# Reading a nanobody interface on ribosomal protein eL31

The target is the large ribosomal subunit protein eL31 from the TACK group, and the binder is a nanobody. Residues are numbered sequentially along each chain.

Target sequence: MSESKLDEIIFTVPLWKAYRTGRYRRAKKAILVLKEEILKRLKEDEGRIVIDQKLNQRIWARGIRKPPRKLLVKLRKQEDGKILVTLP

Starting nanobody: QVQLQESGGGLVMTGGSLRLSCAVSGRTSTLDFVAWFRQAPGKEREFVSGMNWRSGDLYSADSVKDRFTISRDKTKNTVYLQMNSLKPEDTAVYYCAAAKKVKLFARLRPESYDYWGQGTQVTVSS

Folding the sequences together gives this model.
Amino acid sequence: MSESKLDEIIFTVPLWKAYRTGRYRRAKKAILVLKEEILKRLKEDEGRIVIDQKLNQRIWARGIRKPPRKLLVKLRKQEDGKILVTLP
Amino acid sequence: QVQLQESGGGLVMTGGSLRLSCAVSGRTSTLDFVAWFRQAPGKEREFVSGMNWRSGDLYSADSVKDRFTISRDKTKNTVYLQMNSLKPEDTAVYYCAAAKKVKLFARLRPESYDYWGQGTQVTVSS
């Protein structure tokens, strides 16, 4: 059971597009990029995405100008069809 | 139409590192996703890590997310699995697999994959 989780996968979200904007807006842009990149990969599933608040905190952890250039997230398919997005 | 050949397996001590290679040949332009699976004795094959063939997006199982890194050399059409901080429970035959079309969570299931390599043994000793 714990060795095979068929409803859960880790995705490395590329956030480098946030660095296209001015350095004082990078963390805010990174949040938007995060949502956009996840939605692109889930378009065929049509499931509603529920994004955990801790992801937002992680992006801001080093201040507004230094969001991570990539971020590991856990995608978990729920019984109701929703897809929960959390930190691993 | 697509052939996969694993290499790089072997015996390594706990805490050690190993890099597996998967040479991908044939009609590779038809591929959507390439992944590593592993199978320990008496258990079913389980997803380890994979990548979208065209975009390069990376995926992994939670159990290896901080220790294993998948990558690709586009000039050689070779996919690598860098395995660090190896543990005895990582002991398994590791398989490279490829799919022509596979949705996000279907990537976790071996039956979603069209092509398989022969496997390479990784043994991690105490």
């Amino acid at each position: 059971m714990s060795e095979s989780k068929l409803d859960e996968i880790i995705f490395t979200v590329p956030l480098w597009k946030a660095y296209r904007t001015g350095r004082y807006r990078r963390a805010k842009k990174a949040i938007l990029v995060l949502k956009e990149e996840i939605l692109k990969r889930l378009k065929e599933d049509e499931g509603r995405i529920v994004i955990d608040q801790k992801l937002n905190q992680r992006i801001w952890a080093r201040g507004i100008r230094k969001p991570p250039r990539k971020l590991l997230v856990k995608l978990r398919k729920q019984e109701d069809g929703k897809i929960l997005v959390t930190l691993p | 139409q697509v052939q996969l050949q694993e290499s790089g397996g072997g015996l390594v001590m706990t805490g050690g590192s190993l890099r597996l290679s998967c040479a991908v040949s044939g009609r590779t332009s038809t591929l959507d996703f390439v992944a590593w699976f592993r199978q320990a004795p008496g258990k079913e094959r389980e997803f380890v890590s994979g990548m979208n063939w065209r975009s390069g997006d990376l995926y992994s199982a939670d159990s290896v997310k901080d220790r294993f890194t998948i990558s690709r050399d586009k000039t050689k059409n070779t996919v690598y699995l860098q395995m660090n901080s190896l543990k005895p429970e990582d002991t398994a035959v590791y398989y490279c697999a490829a799919a022509k079309k596979v949705k996000l969570f279907a990537r976790l299931r071996p039956e979603s994959y069209d092509y398989w390599g022969q496997g390479t043994q990784v043994t991690v000793s105490s």

Nothing here is measured in a laboratory: the structures are modelled, and each effect is judged by how favorably a structure prediction model rates the interface.

## Side chains facing the target's strands

The first variant carries Y59R/F105W. In the starting design, which serves as the first reference, Y59 in CDR2 packs against the target's I9 and F11. F105 in CDR3 is buried among the target's D7, L75, R76, K77 and I83. The variant underperforms the reference in silico by a wide margin, so the starting design remains the reference. The model finds no trustworthy placement for it, so no new contacts can be read. One likely problem is that R59 puts a charge where an aromatic ring met hydrophobic residues, though the larger W105 may matter as much.

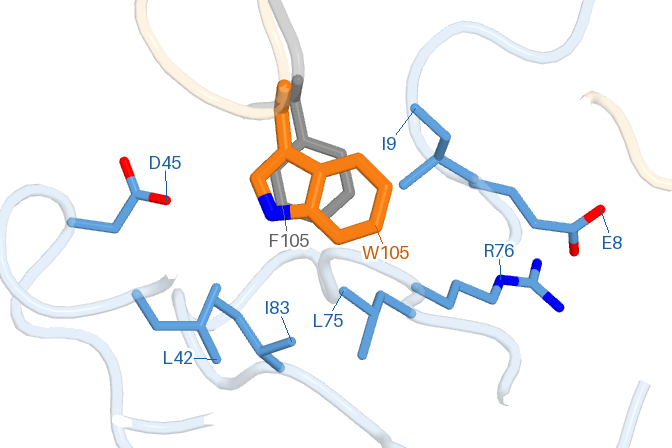
Close-up of F105W laid onto the earlier design's pose, with the old side chain gray, the new one orange and target residues including L75, R76 and I83 blue. In every panel, a dashed line is a polar contact in that particular model; only those that persist from model to model count as bonds in the text.

The next variant is L108F/R109G, two neighbors in CDR3. L108 packs against the target's L6 and I9, while R109 makes only slight contact with L6. Predicted affinity decreases sharply, and the reference is unchanged. Again the binding pose is not reliably predicted. F108 is bulkier than leucine and may not fit the same space, but the loss of R109 is not tested separately.

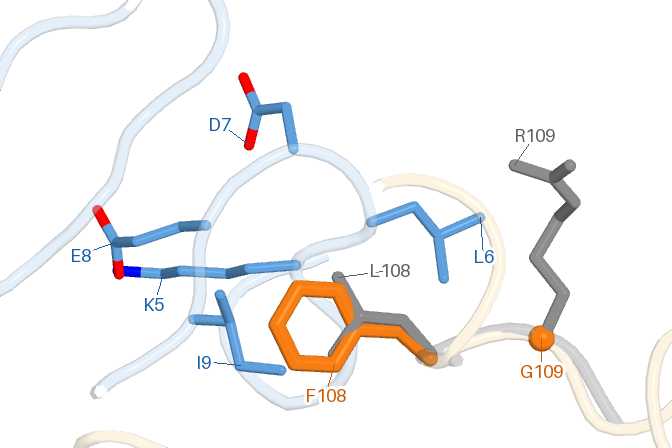
Close-up of L108F and R109G laid onto the earlier design's pose, with the target's K5, L6, D7, E8 and I9.

Y59F/F105V/L108K changes three of the binder's contact residues at once. Y59 rests on the target's I9 and F11, F105 on D7, L75, R76, K77 and I83, and L108 on L6 and I9. This variant, too, falls far below the reference in silico and is set aside. No dependable pose emerges. V105 offers less surface than phenylalanine, and K108 brings a charge to a hydrophobic contact; either could contribute, and the combination does not say which dominates.

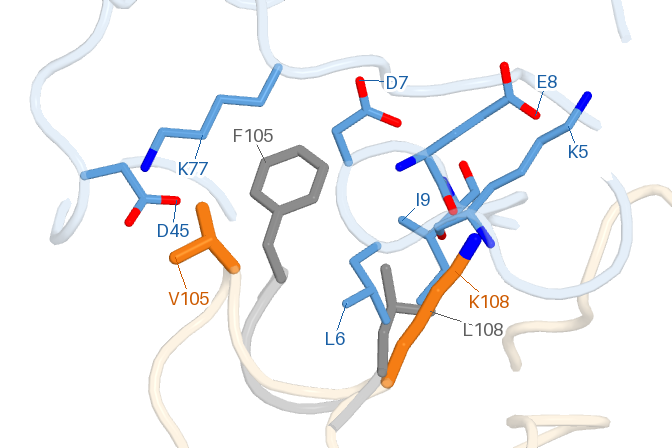
Close-up of F105V and L108K laid onto the earlier design's pose, with target residues including L6, I9, D45 and K77.

D57Q/L108V pairs a CDR2 change with a CDR3 change. D57 packs on the target's F11 and forms a salt bridge with its R41; L108 covers L6 and I9. The predicted affinity is much lower than the reference's, which therefore stays in place. The model cannot settle on an interface. Glutamine is neutral, so the salt bridge to R41 cannot survive, and V108 is smaller than leucine. Both are plausible causes, and neither is isolated.

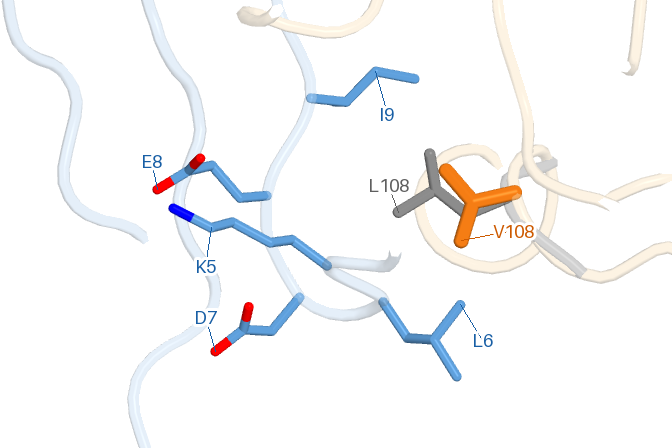
Close-up of L108V laid onto the earlier design's pose, with the target's K5, L6, D7, E8 and I9.

## CDR2, CDR3 and the target's R41

L58P/K103G alters one residue in each loop. L58 in CDR2 makes a backbone-to-backbone hydrogen bond with the target's T12, and K103 in CDR3 lightly touches E44 and D45. The variant outperforms the reference in silico and becomes the new reference. P58 now has only slight contact with the target's I10 and F11, while G103 lies lightly against R41, L42, K43 and D45. Elsewhere, Y59 gains packing and a hydrogen bond to R41, and L104 packs on F11; D57 loses its packing on F11. The new contacts around R41 probably outweigh the lost ones, but the two changes cannot be separated.

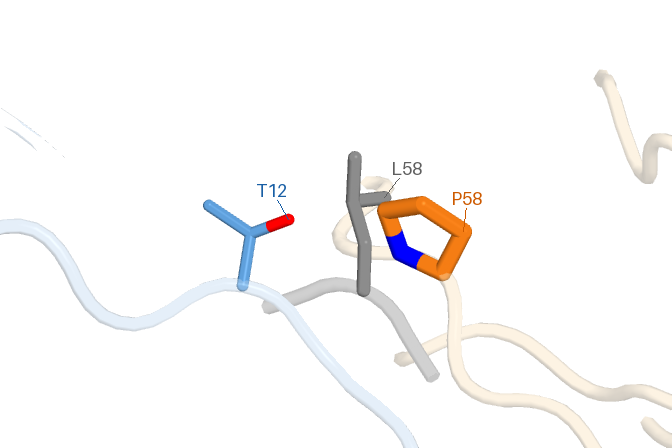
Close-up of L58P, with the target's T12.

The following variant, Y59W/F105L/L108F, is built on that reference. Y59 there packs on the target's I9, F11 and R41 and hydrogen-bonds to R41. F105 touches D7, L42, D45, L75, R76, K77 and I83, with a backbone hydrogen bond to D45, and L108 packs on D7 and I9. Predicted affinity drops steeply, leaving the reference as it was. The modelled pose is not credible. L105 keeps a hydrophobic character but lacks an aromatic ring, which may weaken that broad contact; W59 and F108 add bulk of their own.

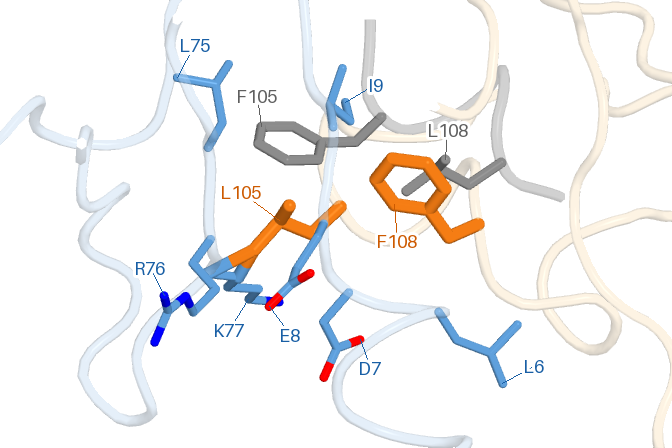
Close-up of F105L and L108F, with target residues including D7, I9, L75, R76 and K77.

## The K43 edge of CDR3

In R54K/V102A, the two changes fall at the rim. R54, in CDR2, has no steady contact with the target, and V102, in CDR3, just grazes K43. The variant performs level with the reference in silico, and the reference is kept. K54 still has no lasting contact and A102 still only grazes K43. The likely reason is simple: arginine to lysine preserves the positive charge, and the smaller alanine gives up little where valine was touching little.

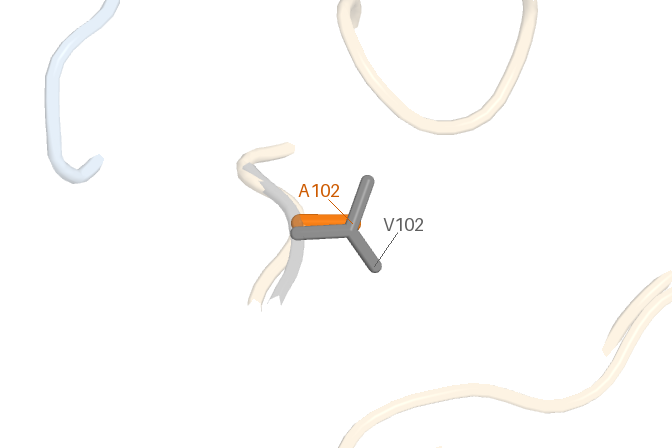
Close-up of V102A; no target residue is close enough to be drawn.

A106G/R107M changes two adjacent CDR3 residues. A106 brushes the target's D45, while R107 sits near K43, which carries the same positive charge. The variant underperforms the reference in silico, a plain loss rather than a collapse, and is not carried forward. M107 now packs on the target's I9, and the like-charge pairing is gone; G106 touches D45 as lightly as alanine did. These contacts do not explain the loss.

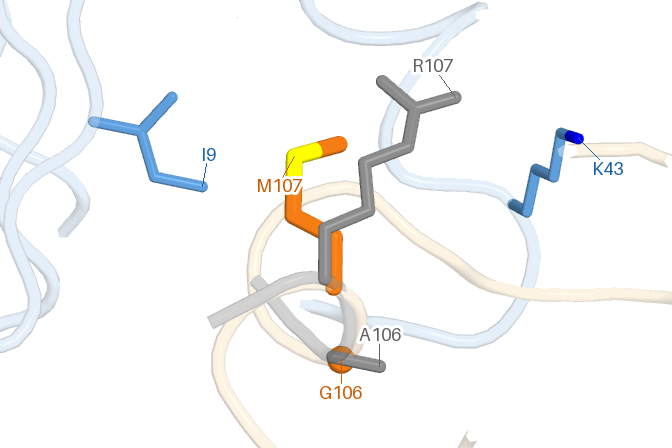
Close-up of A106G and R107M, with the target's I9 and K43.

## L104 and F105 against the target

Y59F/L104P joins a CDR2 change to one in CDR3. Y59 packs on I9, F11 and R41 of the target and hydrogen-bonds to R41. L104 packs on I9, F11, R41 and L42 and also makes a backbone-to-backbone hydrogen bond with R41. The outcome is a large decrease in predicted affinity, and the reference holds. No convincing pose is recovered. F59 has no hydroxyl to hydrogen-bond with R41, and P104 replaces a well-packed leucine, so each change could plausibly do harm.

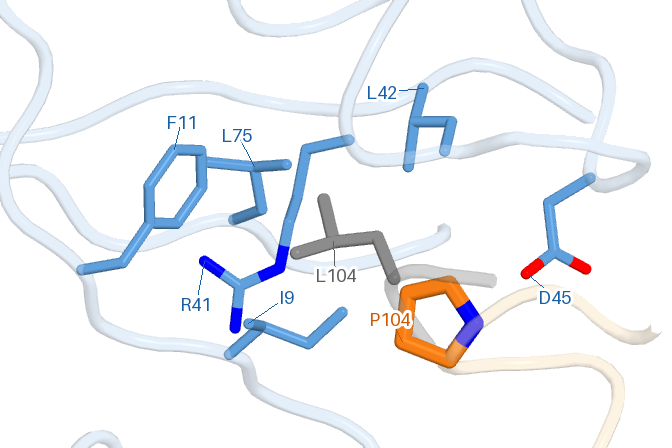
Close-up of L104P, with target residues including I9, F11, R41 and L42.

Y59G/G103L/F105M makes one side chain vanish, adds another and swaps a third. Y59 contacts the target's I9, F11 and R41; G103 lies lightly against R41, L42, K43 and D45; F105 spans seven target residues from D7 to I83. In silico the variant ranks far below the reference, which is retained. The interface cannot be modelled with confidence. G59 has no side chain to cover I9 and F11, probably a serious loss, though M105 also gives up an aromatic ring.

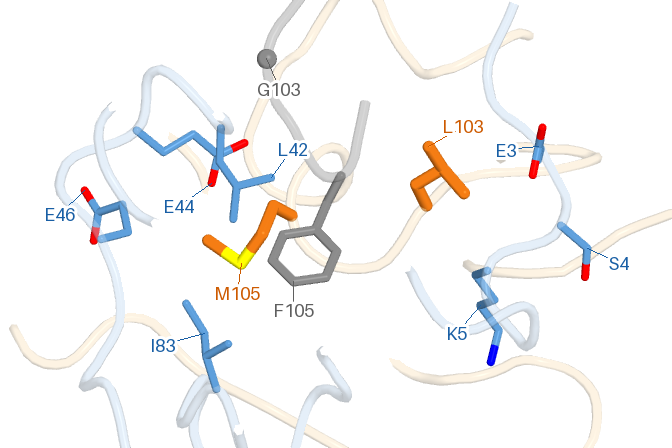
Close-up of G103L and F105M, with target residues including L42, E44 and I83.

## Along CDR3, and into CDR1

V102A/R107M touches two CDR3 positions near the target's K43: V102 grazes it, and R107 faces it with a like charge. Predicted affinity is essentially unchanged, so the reference stands. A102 makes the same slight contact, M107 packs on I9, and the backbone of A106 gains a hydrogen bond to D45. Removing the like charge seems tolerable but brings no clear benefit here. Since M107 costs nothing in this pairing, the earlier loss with A106G/R107M may lie with the glycine.

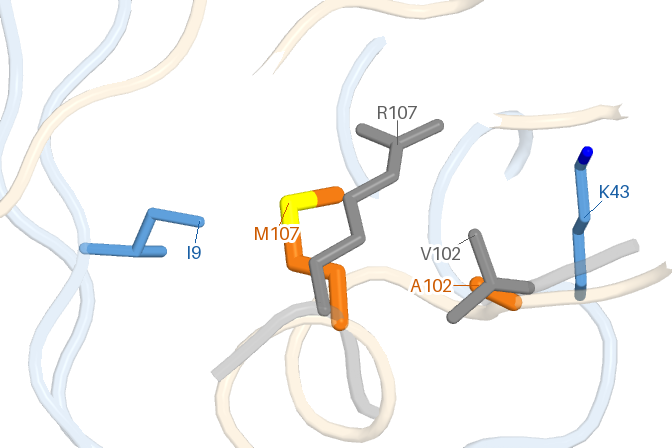
Close-up of V102A and R107M, with the target's I9 and K43.

Y59W/F105V/L108N again spans both loops. Y59 packs on the target's I9, F11 and R41 with a hydrogen bond to R41, F105 fills its broad contact from D7 to I83, and L108 packs on D7 and I9. This variant underperforms the reference in silico by a large margin and goes no further. It yields no reliable pose. V105 is much smaller than phenylalanine, and N108 sets a polar group against I9; both probably weaken hydrophobic contact, in proportions that remain unknown.

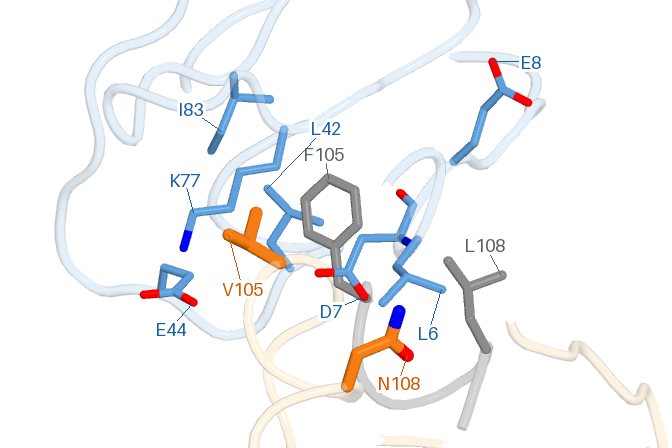
Close-up of F105V and L108N, with target residues including L6, L42, K77 and I83.

F33I/R54K/R107M has one change in each CDR. Neither F33, in CDR1, nor R54, in CDR2, has a steady contact with the target; R107, in CDR3, lies near the like-charged K43. Predicted affinity increases, and this variant becomes the reference. I33 and K54 still make no lasting contact. M107 packs on I9, K101 packs on E44, and the A106 backbone hydrogen-bonds to D45. M107 and the D45 bond also appear in V102A/R107M without a gain, so the contacts do not fully explain the improvement, and any part played by I33 is unproven.

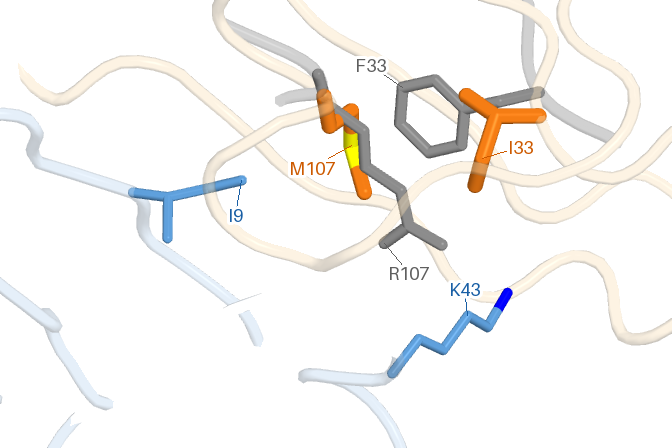
Close-up of F33I and R107M, with the target's I9 and K43.

## The target residues around F105

In G103L/F105Y, G103 is the residue resting lightly on the target's R41, L42, K43 and D45, and F105 packs on D7, L42, D45, L75, R76, K77 and I83 while its backbone hydrogen-bonds to D45. The variant falls far short of the reference in silico, and the reference persists. Here the pose is readable. L103 packs on K43, and Y105's side chain hydrogen-bonds to the backbone of R76, but Y105 no longer packs on D45 or R76. F47 loses I9, and K101 loses both its packing and its salt bridge with E44. One new polar bond probably does not repay these losses.

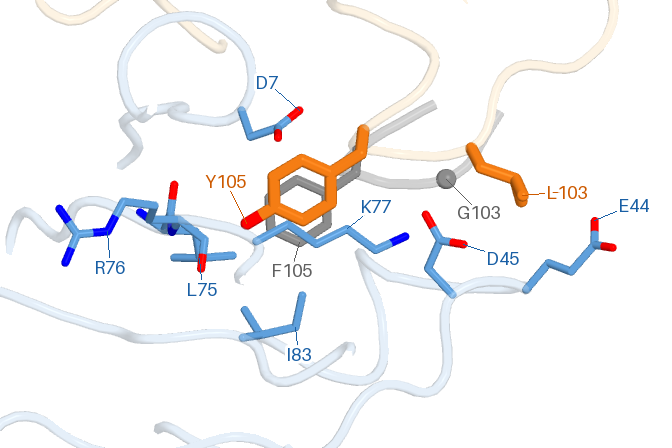
Close-up of G103L and F105Y, with target residues including D45, L75, R76 and I83.

Y59Q/V102D/F105K replaces three residues with polar or charged ones. Y59 packs on the target's I9, F11 and R41 and hydrogen-bonds to R41, V102 brushes K43, and F105 sits in its wide contact between D7 and I83. Predicted affinity falls heavily, with no change of reference. The model gives no believable pose. K105 would bring a positive charge close to the target's R76 and K77 in place of a hydrophobic ring, a likely handicap, although Q59 also gives up an aromatic contact.

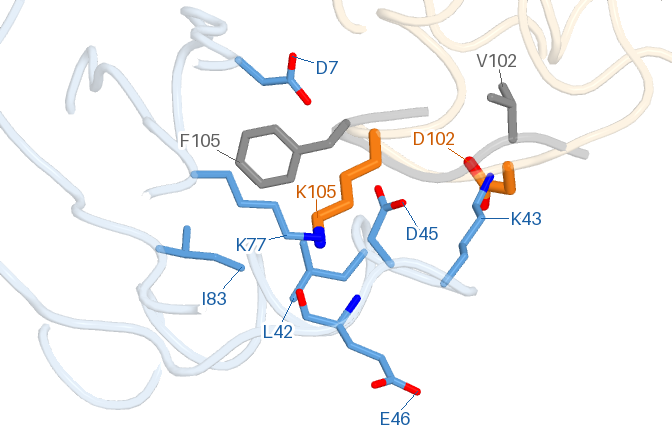
Close-up of V102D and F105K laid onto the earlier design's pose, with target residues including K43, D45, K77 and I83.

Y59R/F105Y alters the two aromatic residues together. Y59 meets the target's I9, F11 and R41, with a hydrogen bond to R41; F105 meets D7, L42, D45, L75, R76, K77 and I83. The variant is predicted to bind much more weakly than the reference and is dropped. Its placement is too uncertain to interpret. R59 would bring a positive charge toward the target's own R41, which is probably unfavorable, but the share due to Y105 cannot be told.

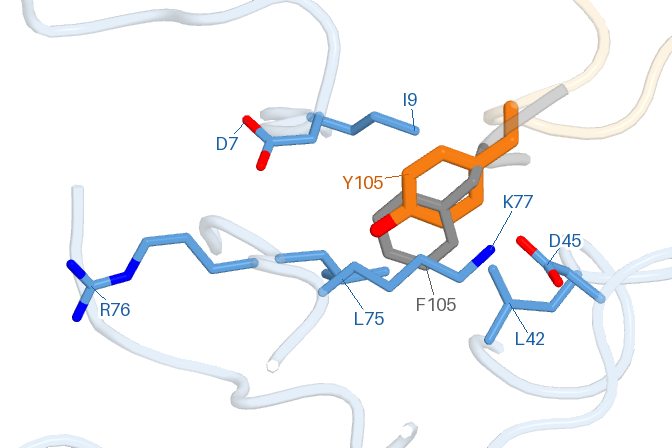
Close-up of F105Y, with target residues including L42, L75, R76 and K77.

## CDR2 charge and the K43 contact

D57E/V102A pairs an acidic CDR2 residue with the CDR3 residue beside K43. D57 forms a salt bridge with the target's R41, and V102 only skims K43. The variant outperforms the reference in silico and takes its place. E57 keeps the salt bridge and also packs on R41, while the backbone of A102 now hydrogen-bonds to K43. Y59 gives up its packing and hydrogen bond with R41. The longer acidic side chain probably serves R41 better, and V102A had little effect in two earlier variants, but D57E is never tested alone.

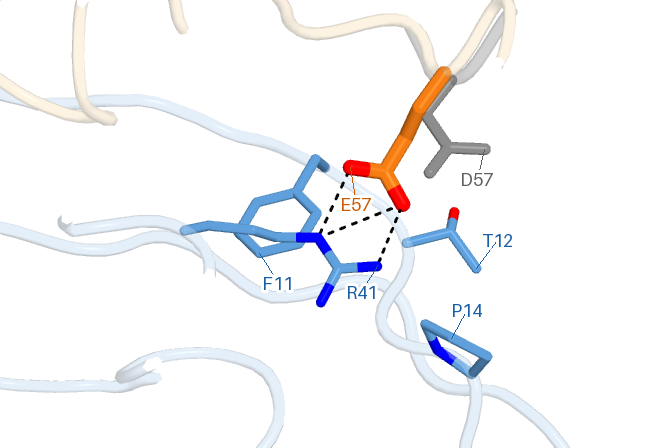
Close-up of D57E, with the target's F11, T12, P14 and R41.

## The complete interface

This last variant is the best design overall, with a predicted affinity far above that of the starting nanobody. It carries F33I, R54K, D57E, L58P, V102A, K103G and R107M.

Final nanobody: QVQLQESGGGLVMTGGSLRLSCAVSGRTSTLDIVAWFRQAPGKEREFVSGMNWKSGEPYSADSVKDRFTISRDKTKNTVYLQMNSLKPEDTAVYYCAAAKKAGLFAMLRPESYDYWGQGTQVTVSS

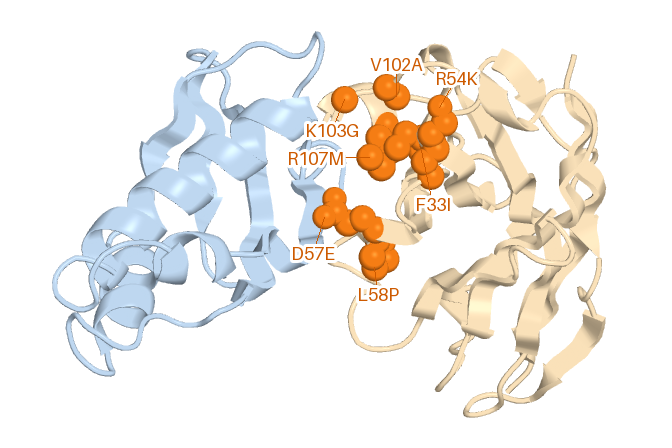
The whole final complex, with the target pale blue, the binder pale orange and the side chains that differ from the start shown as orange spheres.

## What this target wants from a binder

The predictions favor a hydrophobic center ringed by matched charges. At position 105 they favor phenylalanine, which reaches the target's L42, L75 and I83 and the side chains around them. Tryptophan, tyrosine, leucine, methionine, valine and lysine all appear there only in variants with large predicted losses. Other changes accompany each one, so the evidence is consistent rather than conclusive.

Position 59 favors tyrosine on the target's I9 and F11. Every variant that replaces it loses heavily, again always in company. Its hydrogen bond to R41 seems dispensable, since the final design does without it. Leucine looks best at 108, where larger, smaller, polar and charged replacements all coincide with large losses, and at 104, where only proline is tried.

Position 57 wants a negative charge for the target's R41, with glutamate apparently better than aspartate. Other opposite charges in the final model pair D32 with K43, K101 with E44, and R109 with D7 and D45; of these binder residues, only R109 is ever changed, in a losing pair.

The rim is more forgiving. K54 and A102 are tolerated, M107 is acceptable beside I9, and P58 and G103 arrive together in an improved design. Alanine is the safer choice at 106. What the predictions advise against is disturbing the Y59, L104, F105 and L108 cluster, or placing positive charge near the target's R41, R76 and K77.